Designing a nanobody against a sponge glutaminase

The target is a glutaminase from the sponge Geodia barretti, or possibly one domain of it, with this sequence: MTEPTRFEPVRSPSSPRIGVLALQGSFALHTAVLQRLGIEAVEVRRTPALDGLDGLIIPGGESSTMLKFLLEEDLFEPLRTFHQRGGALYGTCAGTILLARAVQNPAQQSLALLDIEIQRNGYGRQLESHLGATPCPELGEPDLPLVMIRAPIISATGADVHVLAKWRGQPAFVREGRVLATTFHPELTTDTRIHAYFLEVAACIR

The site combines a loop near the target's N-terminus, the end of a nearby helix with the loop that follows it, and a helix and tail at the C-terminus.

The binder is a nanobody of 113 residues, which starts as: QVQLQESGGGLVQAGGSLRLSCAASGNIDNLVLMGWYRQAPGKEREFVAAIFLLGSTNYADSVKGRFTISRDNAKNTVYLQMNSLKPEDTAVYYCASGGGKYWGQGTQVTVSS

Backbone model:
């Protein structure tokens, strides 16, 4: 393991190396956002693709299907190891479900790398799309656009989880250390600030 | 493809100031990390300053307190304000993306005594 990256480096900073989990769901949308930020993402389907990455995005999609693929491809434990060695993680929607310590309604196994409890069927039986905006002081102006599509609900957060934005009183954008999570889909908007924030976390400057 | 265009170089007396600009264009919204490097005659290119999209900055020790990097994301432009210039700051200044994938053509800064 190389020495940890410092905020005031002796050498010039470099862009972080970022992967996007490409087993199921909307991984191509995340790759497109990263491209707009000048980052060429690695599509991760197998464990060796994790080598040398500073961060990994776990996209939205179907969490039970993604979990099945993680287990079948022997990626479940390697992703946990990636984080234990200092890798940064960002989950959106289904990806947030996979990161949560506790998954309910219905219950599901998870990577358990983010100290939250999450409800998979957060808005009941109705399929809902929400378009809105919410303040996010960490990211400044303008308000953060929200695209929610059958979004899960974060029902509890642990003591070390920072809530960066809320929607209708519920946490929607959270951080614990080097783990970031949204219940909404920034990859479906033109606002790239959440991805840029994740890149700074992965580069160890936040 | 991304193109970087520097401007603002020139001749200035020691103690003076200059402001460099670097406009990025191409098939991108904003580069997440942009910076300035410089190369004096007979020397290796060296890091000067960098700025992330959300405003975090880094500076070489030789310029801290004298140079300020900033950006205007709406214009996709990065600036280097250079104050208290010294003859040792004479160099060609280059704008670059993070990791050095894209480079500008360079702009000459000459500081006379």
């Amino acid at each position: 393991m190389t020495e940890p990256t410092r905020f005031e480096p002796v050498r010039s900073p470099s862009s972080p190396r970022i992967g996007v989990l490409a087993l199921q769901g909307s991984f191509a949308l995340h790759t497109a956002v990263l491209q707009r930020l000048g980052i060429e993402a690695v599509e991760v389907r197998r464990t060796p693709a994790l080598d040398g990455l500073d961060g990994l995005i776990i996209p939205g999609g179907e969490s039970s299907t993604m979990l099945k693929f993680l287990l079948e491809e022997d990626l479940f434990e390697p992703l946990r190891t990636f984080h234990q060695r200092g890798g940064a993680l960002y989950g959106t929607c289904a990806g947030t479900i996979l990161l949560a310590r506790a998954v309910q309604n219905p219950a599901q196994q998870s990577l358990a790398l983010l100290d939250i409890e999450i409800q998979r069927n957060g808005y009941g039986r109705q399929l809902e799309s929400h378009l809105g905006a919410t303040p996010c002081p960490e990211l400044g102006e303008p308000d953060l656009p929200l695209v929610m599509i059958r979004a899960p609900i974060i029902s509890a957060t642990g003591a070390d989880v920072h809530v960066l934005a809320k929607w209708r009183g519920q946490p929607a954008f959270v951080r614990e250390g080097r783990v970031l999570a949204t219940t909404f889909h920034p990859e479906l908007t033109t606002d790239t600030r959440i991805h840029a924030y994740f890149l700074e976390v992965a580069a160890c400057i936040r | 493809q991304v193109q970087l265009q520097e401007s603002g170089g020139g001749l200035v007396q020691a103690g003076g100031s200059l402001r460099l600009s670097c406009a990025a264009s191409g098939n991108i919204d904003n580069l997440v990390l942009m910076g300035w490097y410089r190369q004096a005659p007979g020397k290796e290119r060296e890091f000067v300053a960098a700025i992330f999209l959300l405003g975090s900055t880094n500076y070489a020790d030789s310029v801290k307190g004298r140079f300020t990097i900033s950006r205007d994301n709406a214009k996709n432009t990065v600036y280097l304000q250079m104050n208290s210039l010294k003859p040792e700051d004479t160099a060609v200044y280059y704008c670059a993306s993070g990791g050095g994938k894209y480079w500008g053509q360079g702009t000459q800064v000459t500081v006379s005594s």

Residues are numbered sequentially along each chain, without an antibody numbering scheme. At the outset, the binder's CDR1 loop runs alongside target Arg36 and Leu37, CDR2 lies against the stretch from target Ala196 to Ile205, and framework side chains meet target Ser12 and Pro13. Each design adds a mutation to the incumbent, the best binder so far. All structures and binding outcomes here are predicted by computer, and none is measured.

1. What is the expected effect of Phe52Leu on binding? It is expected to diminish binding, so the starting design remains the incumbent. In CDR2, the Phe52 ring rests against target Glu200, Ala203 and Ile205, whereas the leucine variant cannot be placed on the target with confidence. Leucine is also hydrophobic, so the patch probably needs the breadth or flatness of a ring.

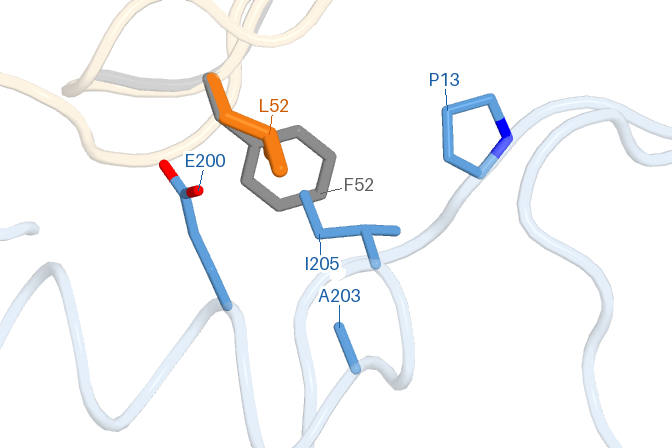
Phe52Leu is laid onto the earlier pose near target Glu200, Ala203 and Ile205, with the old side chain gray, the new one orange and target residues blue. Only one of the repeated predictions is pictured each time, with dashes for its possible hydrogen bonds; the text follows the consensus of the predictions, so the two can differ.

2. Should Asp29Ser go into the next round of affinity maturation? No; it is predicted to undermine binding. Asp29 in CDR1 lies against target Arg36, forming a salt bridge with it as well as a hydrogen bond between backbones. With serine, no reliable pose emerges. Serine has the same backbone groups to offer, which points to the missing negative charge as a likely cause.

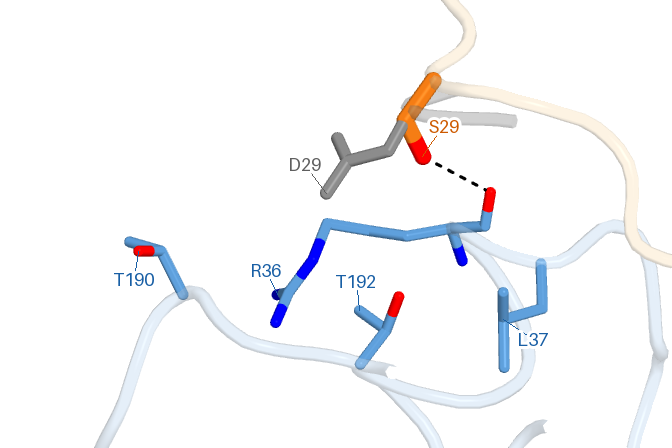
Asp29Ser is shown with target Arg36, Leu37, Thr190 and Thr192.

3. Does the Asn30Tyr variant retain less affinity than the incumbent? Yes, it is predicted to retain less, and asparagine stays. This CDR1 residue bonds through its backbone to the backbone of target Arg36, and with tyrosine the binder's placement becomes uncertain. Asparagine readily adopts unusual turn conformations, so it may support a loop shape that a bulky aromatic residue does not.

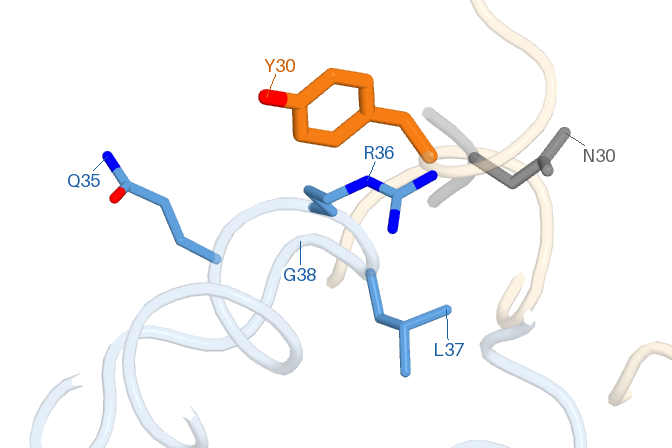
Asn30Tyr is shown beside target Gln35, Arg36, Leu37 and Gly38.

4. What should we expect Gly99Asn to do to binding? It is expected to enhance binding, and this design becomes the incumbent. Gly99 in CDR3 only grazes target Ser14 and Ser15. Asn99 hydrogen-bonds through its backbone to target Ser15 and also bonds to the backbone of target Gly38. A polar residue plausibly helps by bridging these separate loops, although the pose shifts too, so the benefit may not be purely local.

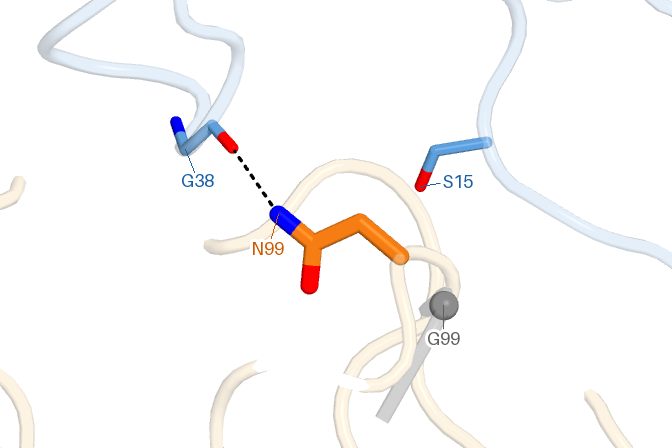
Gly99Asn is shown with target Ser15 and Gly38.

5. Does Gly98Ala, next door in CDR3, belong in the next round? No; it is predicted to undermine binding severely. Gly98 shares a main-chain hydrogen bond with target Ser15, and adding just a methyl group leaves the complex without a dependable model. There may be no room for a side chain, or the loop may need backbone angles that come easily only to glycine.

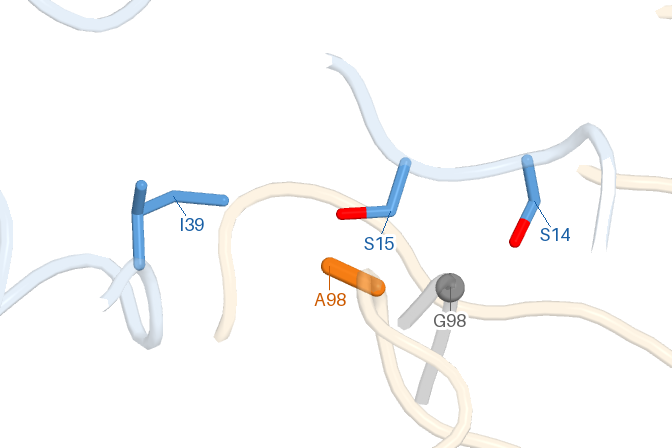
Gly98Ala is shown with target Ser14, Ser15 and Ile39.

6. Is the binder left with less affinity after Asp29Arg? Yes, its computed affinity is far lower. The aspartate that pairs with target Arg36 gives way to a long, positive side chain, and no convincing pose is found. Together with the milder setback from serine, this suggests that removing the negative charge hurts and setting like charges side by side hurts more.

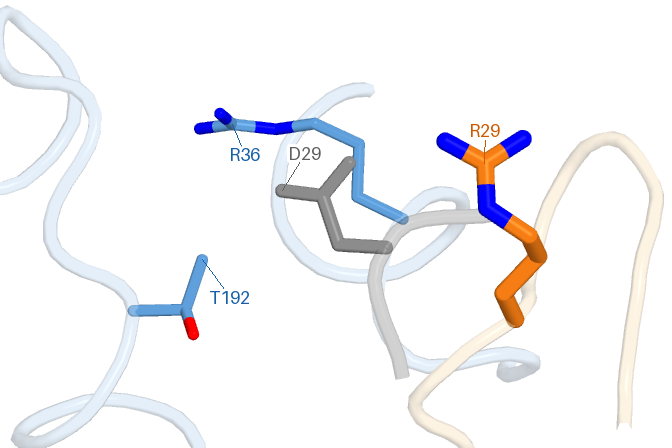
Asp29Arg is laid onto the earlier pose beside target Arg36 and Thr192.

7. How is Leu54Gly expected to affect binding? It is expected to diminish binding greatly. Leu54 in CDR2 nestles against Ala196, Tyr197 and Glu200 on the target's C-terminal helix, and its backbone hydrogen-bonds to that glutamate. The glycine variant has no well-defined placement, probably because it gives up the hydrophobic contact and may loosen the loop as well.

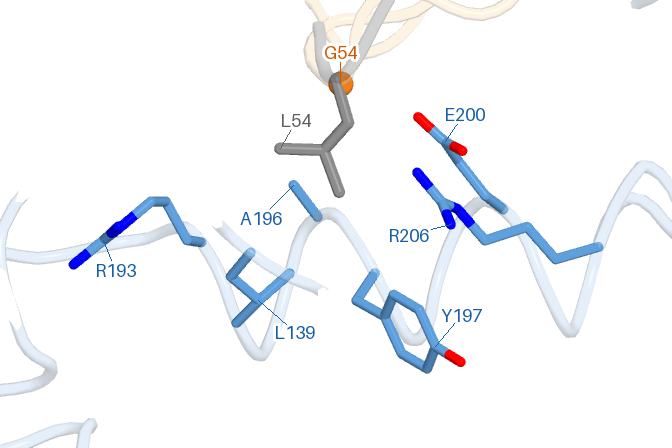
Leu54Gly is laid onto the earlier pose near target Arg193, Ala196, Tyr197 and Glu200.

8. Should Leu54Ile be carried forward? No; in the prediction it badly undermines binding, so Leu54 stays. Where leucine fits against target Ala196, Tyr197 and Glu200, its isomer yields no trustworthy complex. Isoleucine is just as large and just as greasy, but it branches closer to the backbone, so this surface appears to select for shape.

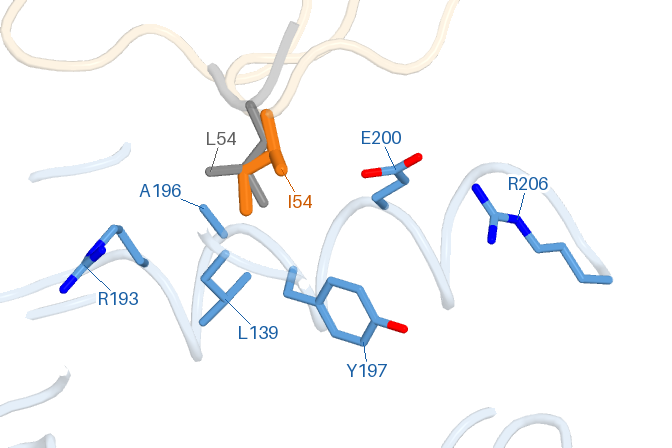
Leu54Ile is shown with target Arg193, Ala196, Tyr197 and Glu200.

9. Does the Ile28Phe variant hold less affinity than the incumbent? No, it is predicted to hold more, and it takes over, with Asn99 retained. In these models, both the old and the new CDR1 side chain only brush target Gln35 and Arg36, while binder Val32 loses its contact with target Ala196. The contacts do not explain the gain.

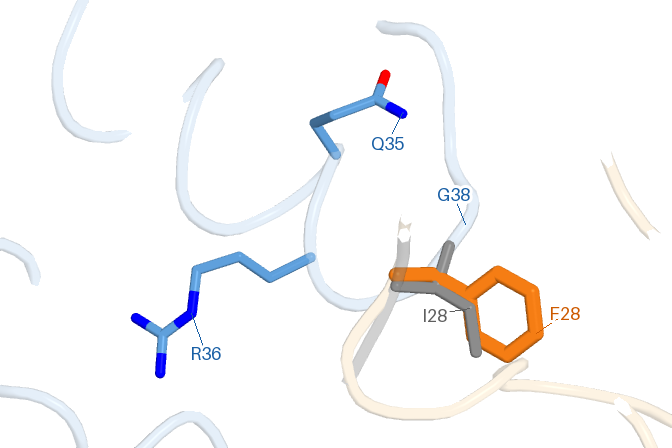
Ile28Phe is shown with target Gln35, Arg36 and Gly38.

10. What effect on binding do we expect from Leu31Val? It is expected to diminish binding sharply, and it is dropped. Leu31 makes only glancing contact with target Leu37 and Gly38, yet with valine the binder cannot be docked reliably. Perhaps leucine helps to shape CDR1 in a way that a shorter, beta-branched residue cannot. A residue with little direct contact is not necessarily free to change.

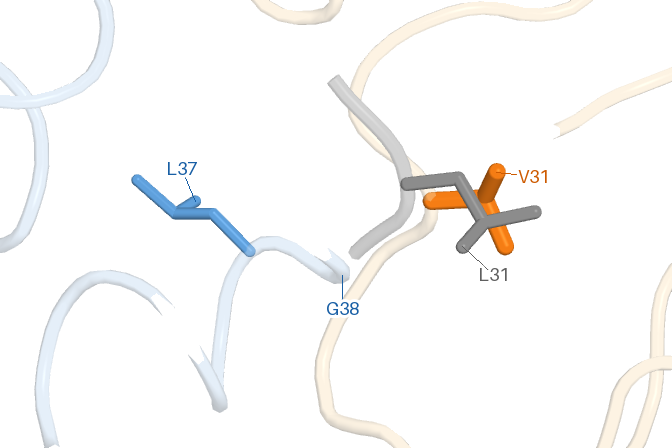
Leu31Val is shown beside target Leu37 and Gly38.

11. Should Asn30Gln go into the next round? No; it is modelled as weakening binding. Glutamine keeps the amide on a longer side chain, and the backbone hydrogen bond to target Arg36 is present before and after. The contacts therefore leave the loss unexplained, though it fits the idea that asparagine suits the loop's conformation.

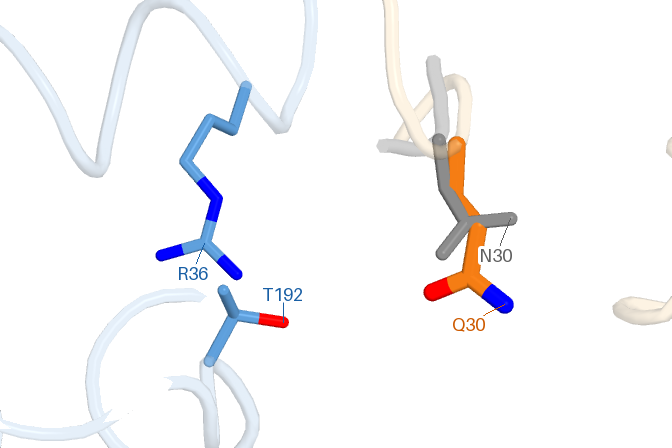
Asn30Gln is shown with target Arg36 and Thr192.

12. Does Asn30Leu leave less affinity than the incumbent has? Yes, far less by prediction, so Asn30 remains. Asparagine's backbone is bonded to target Arg36, but the leucine variant's pose is too doubtful to read. Since leucine is close to asparagine in size, bulk alone cannot account for the results with tyrosine, glutamine and leucine. A short, polar residue suited to turns seems to be preferred.

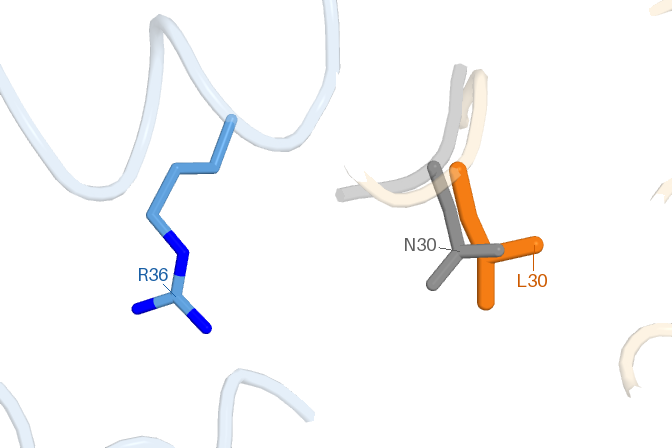
Asn30Leu is shown beside target Arg36.

13. What is the expected effect of Val32Phe? It is expected to enhance binding greatly, and it joins Phe28 and Asn99 in a new incumbent. Val32 in CDR1 touches target Ile39 and Leu199 and shares a backbone hydrogen bond with target Leu37. Phenylalanine keeps all of this and extends to target Ser15, Pro16 and Glu200, apparently filling a largely hydrophobic hollow that valine leaves partly empty. Elsewhere, binder Lys101 gains a salt bridge with target Glu40. In exchange, binder Phe52 parts from target Glu200 and Ala203, and binder Ser56 loses its hydrogen bond to target Glu200.

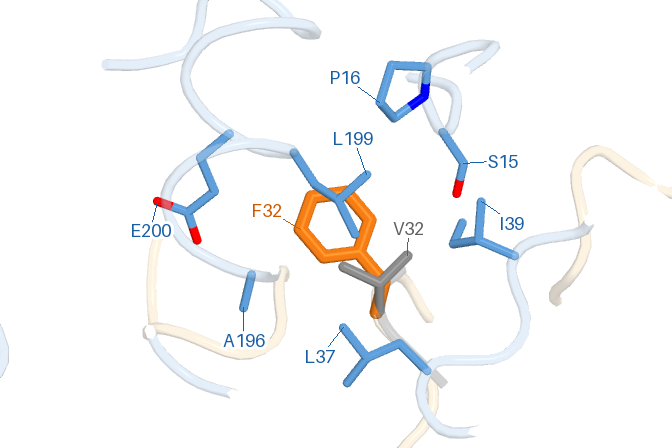
Val32Phe is shown among target Ser15, Pro16, Leu37, Ile39, Leu199 and Glu200.

14. Is Asn58Lys worth carrying forward? Yes; it is predicted to boost binding, and it is added to the incumbent. This CDR2 position leans on target Pro13 with either side chain. Lysine brings a longer hydrocarbon stem and a positive charge, but no new contact appears to account for the improvement.

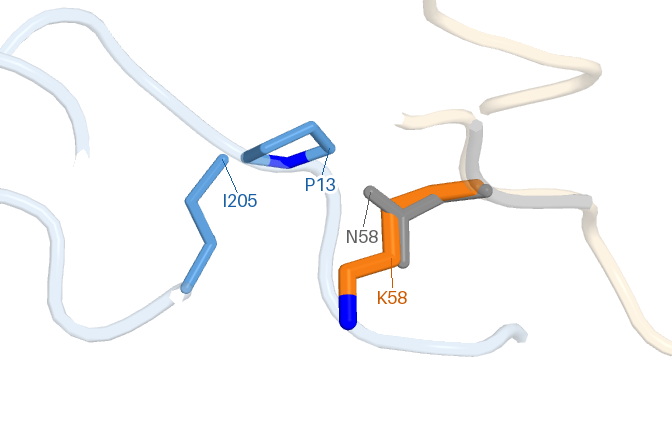
Asn58Lys is shown with target Pro13 and Ile205.

15. Does the Leu33Ile variant retain less affinity? Yes, its modelled affinity is lower, and the incumbent stands. Leu33 in CDR1 covers target Pro13 and Ser14, whereas isoleucine reaches only the proline. Binder Asn99 picks up contact with target Ser14 and Ser15, including a hydrogen bond to the latter's backbone, but binder Gly98 loses its own bond to that backbone. The altered branching seems to disturb how the target loop is seated, at a cost the new contacts do not repay.

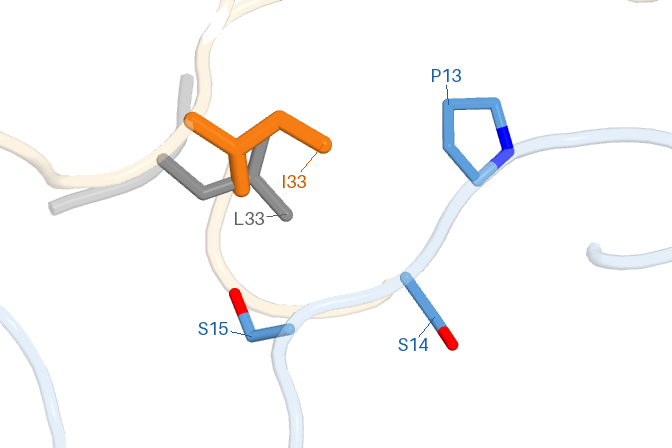
Leu33Ile is shown with target Pro13, Ser14 and Ser15.

16. How should binding respond to Leu54His? It is expected to diminish, so leucine is kept. Leu54 by now lies against target Arg193, Ala196, Tyr197 and Glu200, and histidine holds on to Glu200 alone. Binder Phe32 also loses contact with target Ile39 and Ala196. A flat, polar ring probably fits this helix face poorly, in keeping with the preference for leucine's shape suggested by glycine and isoleucine.

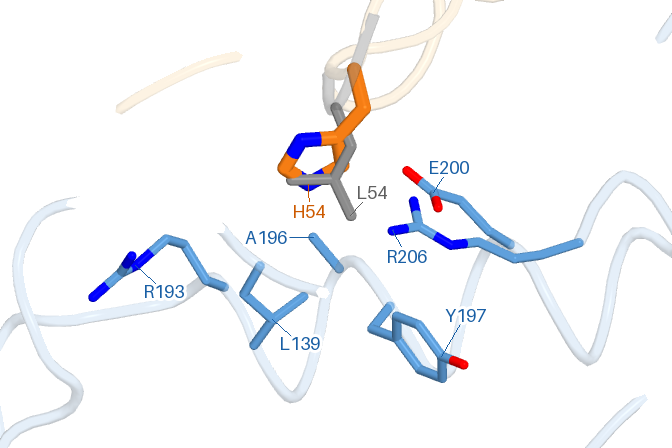
Leu54His is shown with target Arg193, Ala196, Tyr197 and Glu200.

17. Should Leu33Asn be taken into affinity maturation? No; it is predicted to undermine binding severely. Asparagine makes a hydrogen bond to target Ser15 but surrenders leucine's contact with target Pro13 and Ser14. Binder Ala50 also comes away from that proline, and binder Gly98 loses its backbone bond to target Ser15. Isoleucine, which stays on the proline, costs less, so nonpolar cover here appears to be worth more than a new polar bond.

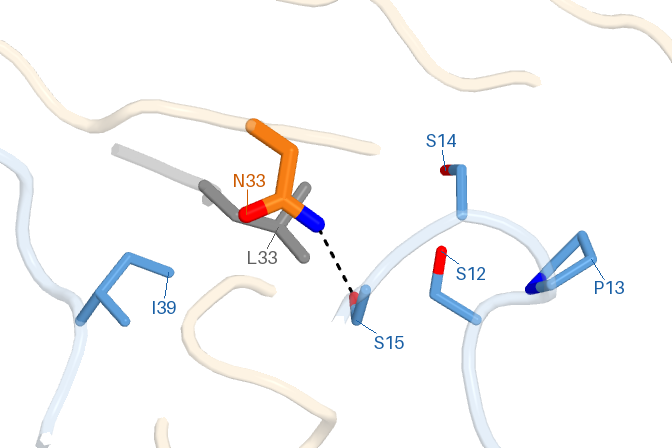
Leu33Asn is shown with target Ser12, Pro13, Ser14 and Ser15.

The best design overall is design 14, which carries Ile28Phe, Val32Phe, Asn58Lys and Gly99Asn. It is predicted to bind far better than the starting nanobody, and its interface is modelled with confidence.

Its sequence is: QVQLQESGGGLVQAGGSLRLSCAASGNFDNLFLMGWYRQAPGKEREFVAAIFLLGSTKYADSVKGRFTISRDNAKNTVYLQMNSLKPEDTAVYYCASGNGKYWGQGTQVTVSS

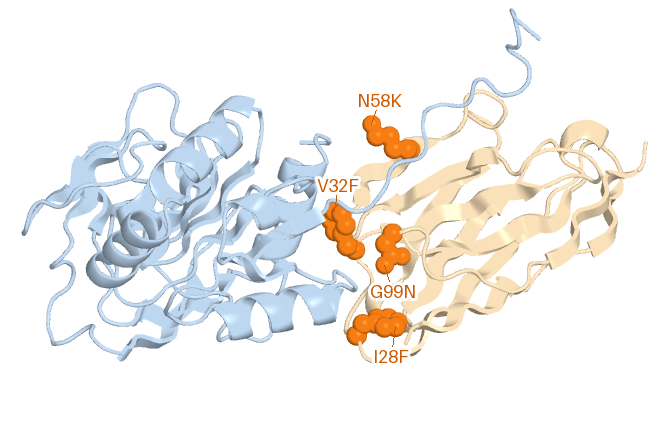
The whole final complex is shown with the target pale blue, the binder pale orange and the side chains that differ from the start as orange spheres.

What, then, does this target want from a binder? The predictions favor a CDR1 whose backbone bonds to target Arg36 and Leu37, with a negative charge at binder position 29 to meet the arginine. They strongly favor phenylalanine over valine at binder position 32, where the ring ends up among target Pro16, Ile39, Ala196, Leu199 and Glu200. In CDR2 they favor leucine at 54 against the target's C-terminal helix and an aromatic ring at 52 beside target Pro13 and Ile205.

Along the target's N-terminal loop, the predictions favor leucine at binder position 33 over target Pro13 and Ser14, and glycine at binder position 98 against target Ser15. Binder Tyr37, Phe47 and Ala50 also line this loop, though no mutation tests them. Binder Phe28, Lys58 and Asn99 are favored too, for less certain reasons: the contacts do not explain the first two, and the hydrogen bonds that Asn99 makes on arrival are not evident in the final model.

The changes to avoid in the binder, by these predictions, are removing or reversing the charge at 29, adding a side chain at 98, shrinking Phe52, cutting Leu54 back to glycine, and putting polar residues at 33 or 54. Even conservative swaps call for care, since glutamine for Asn30 and beta-branched residues for Leu31, Leu33 or Leu54 all lower the predicted binding.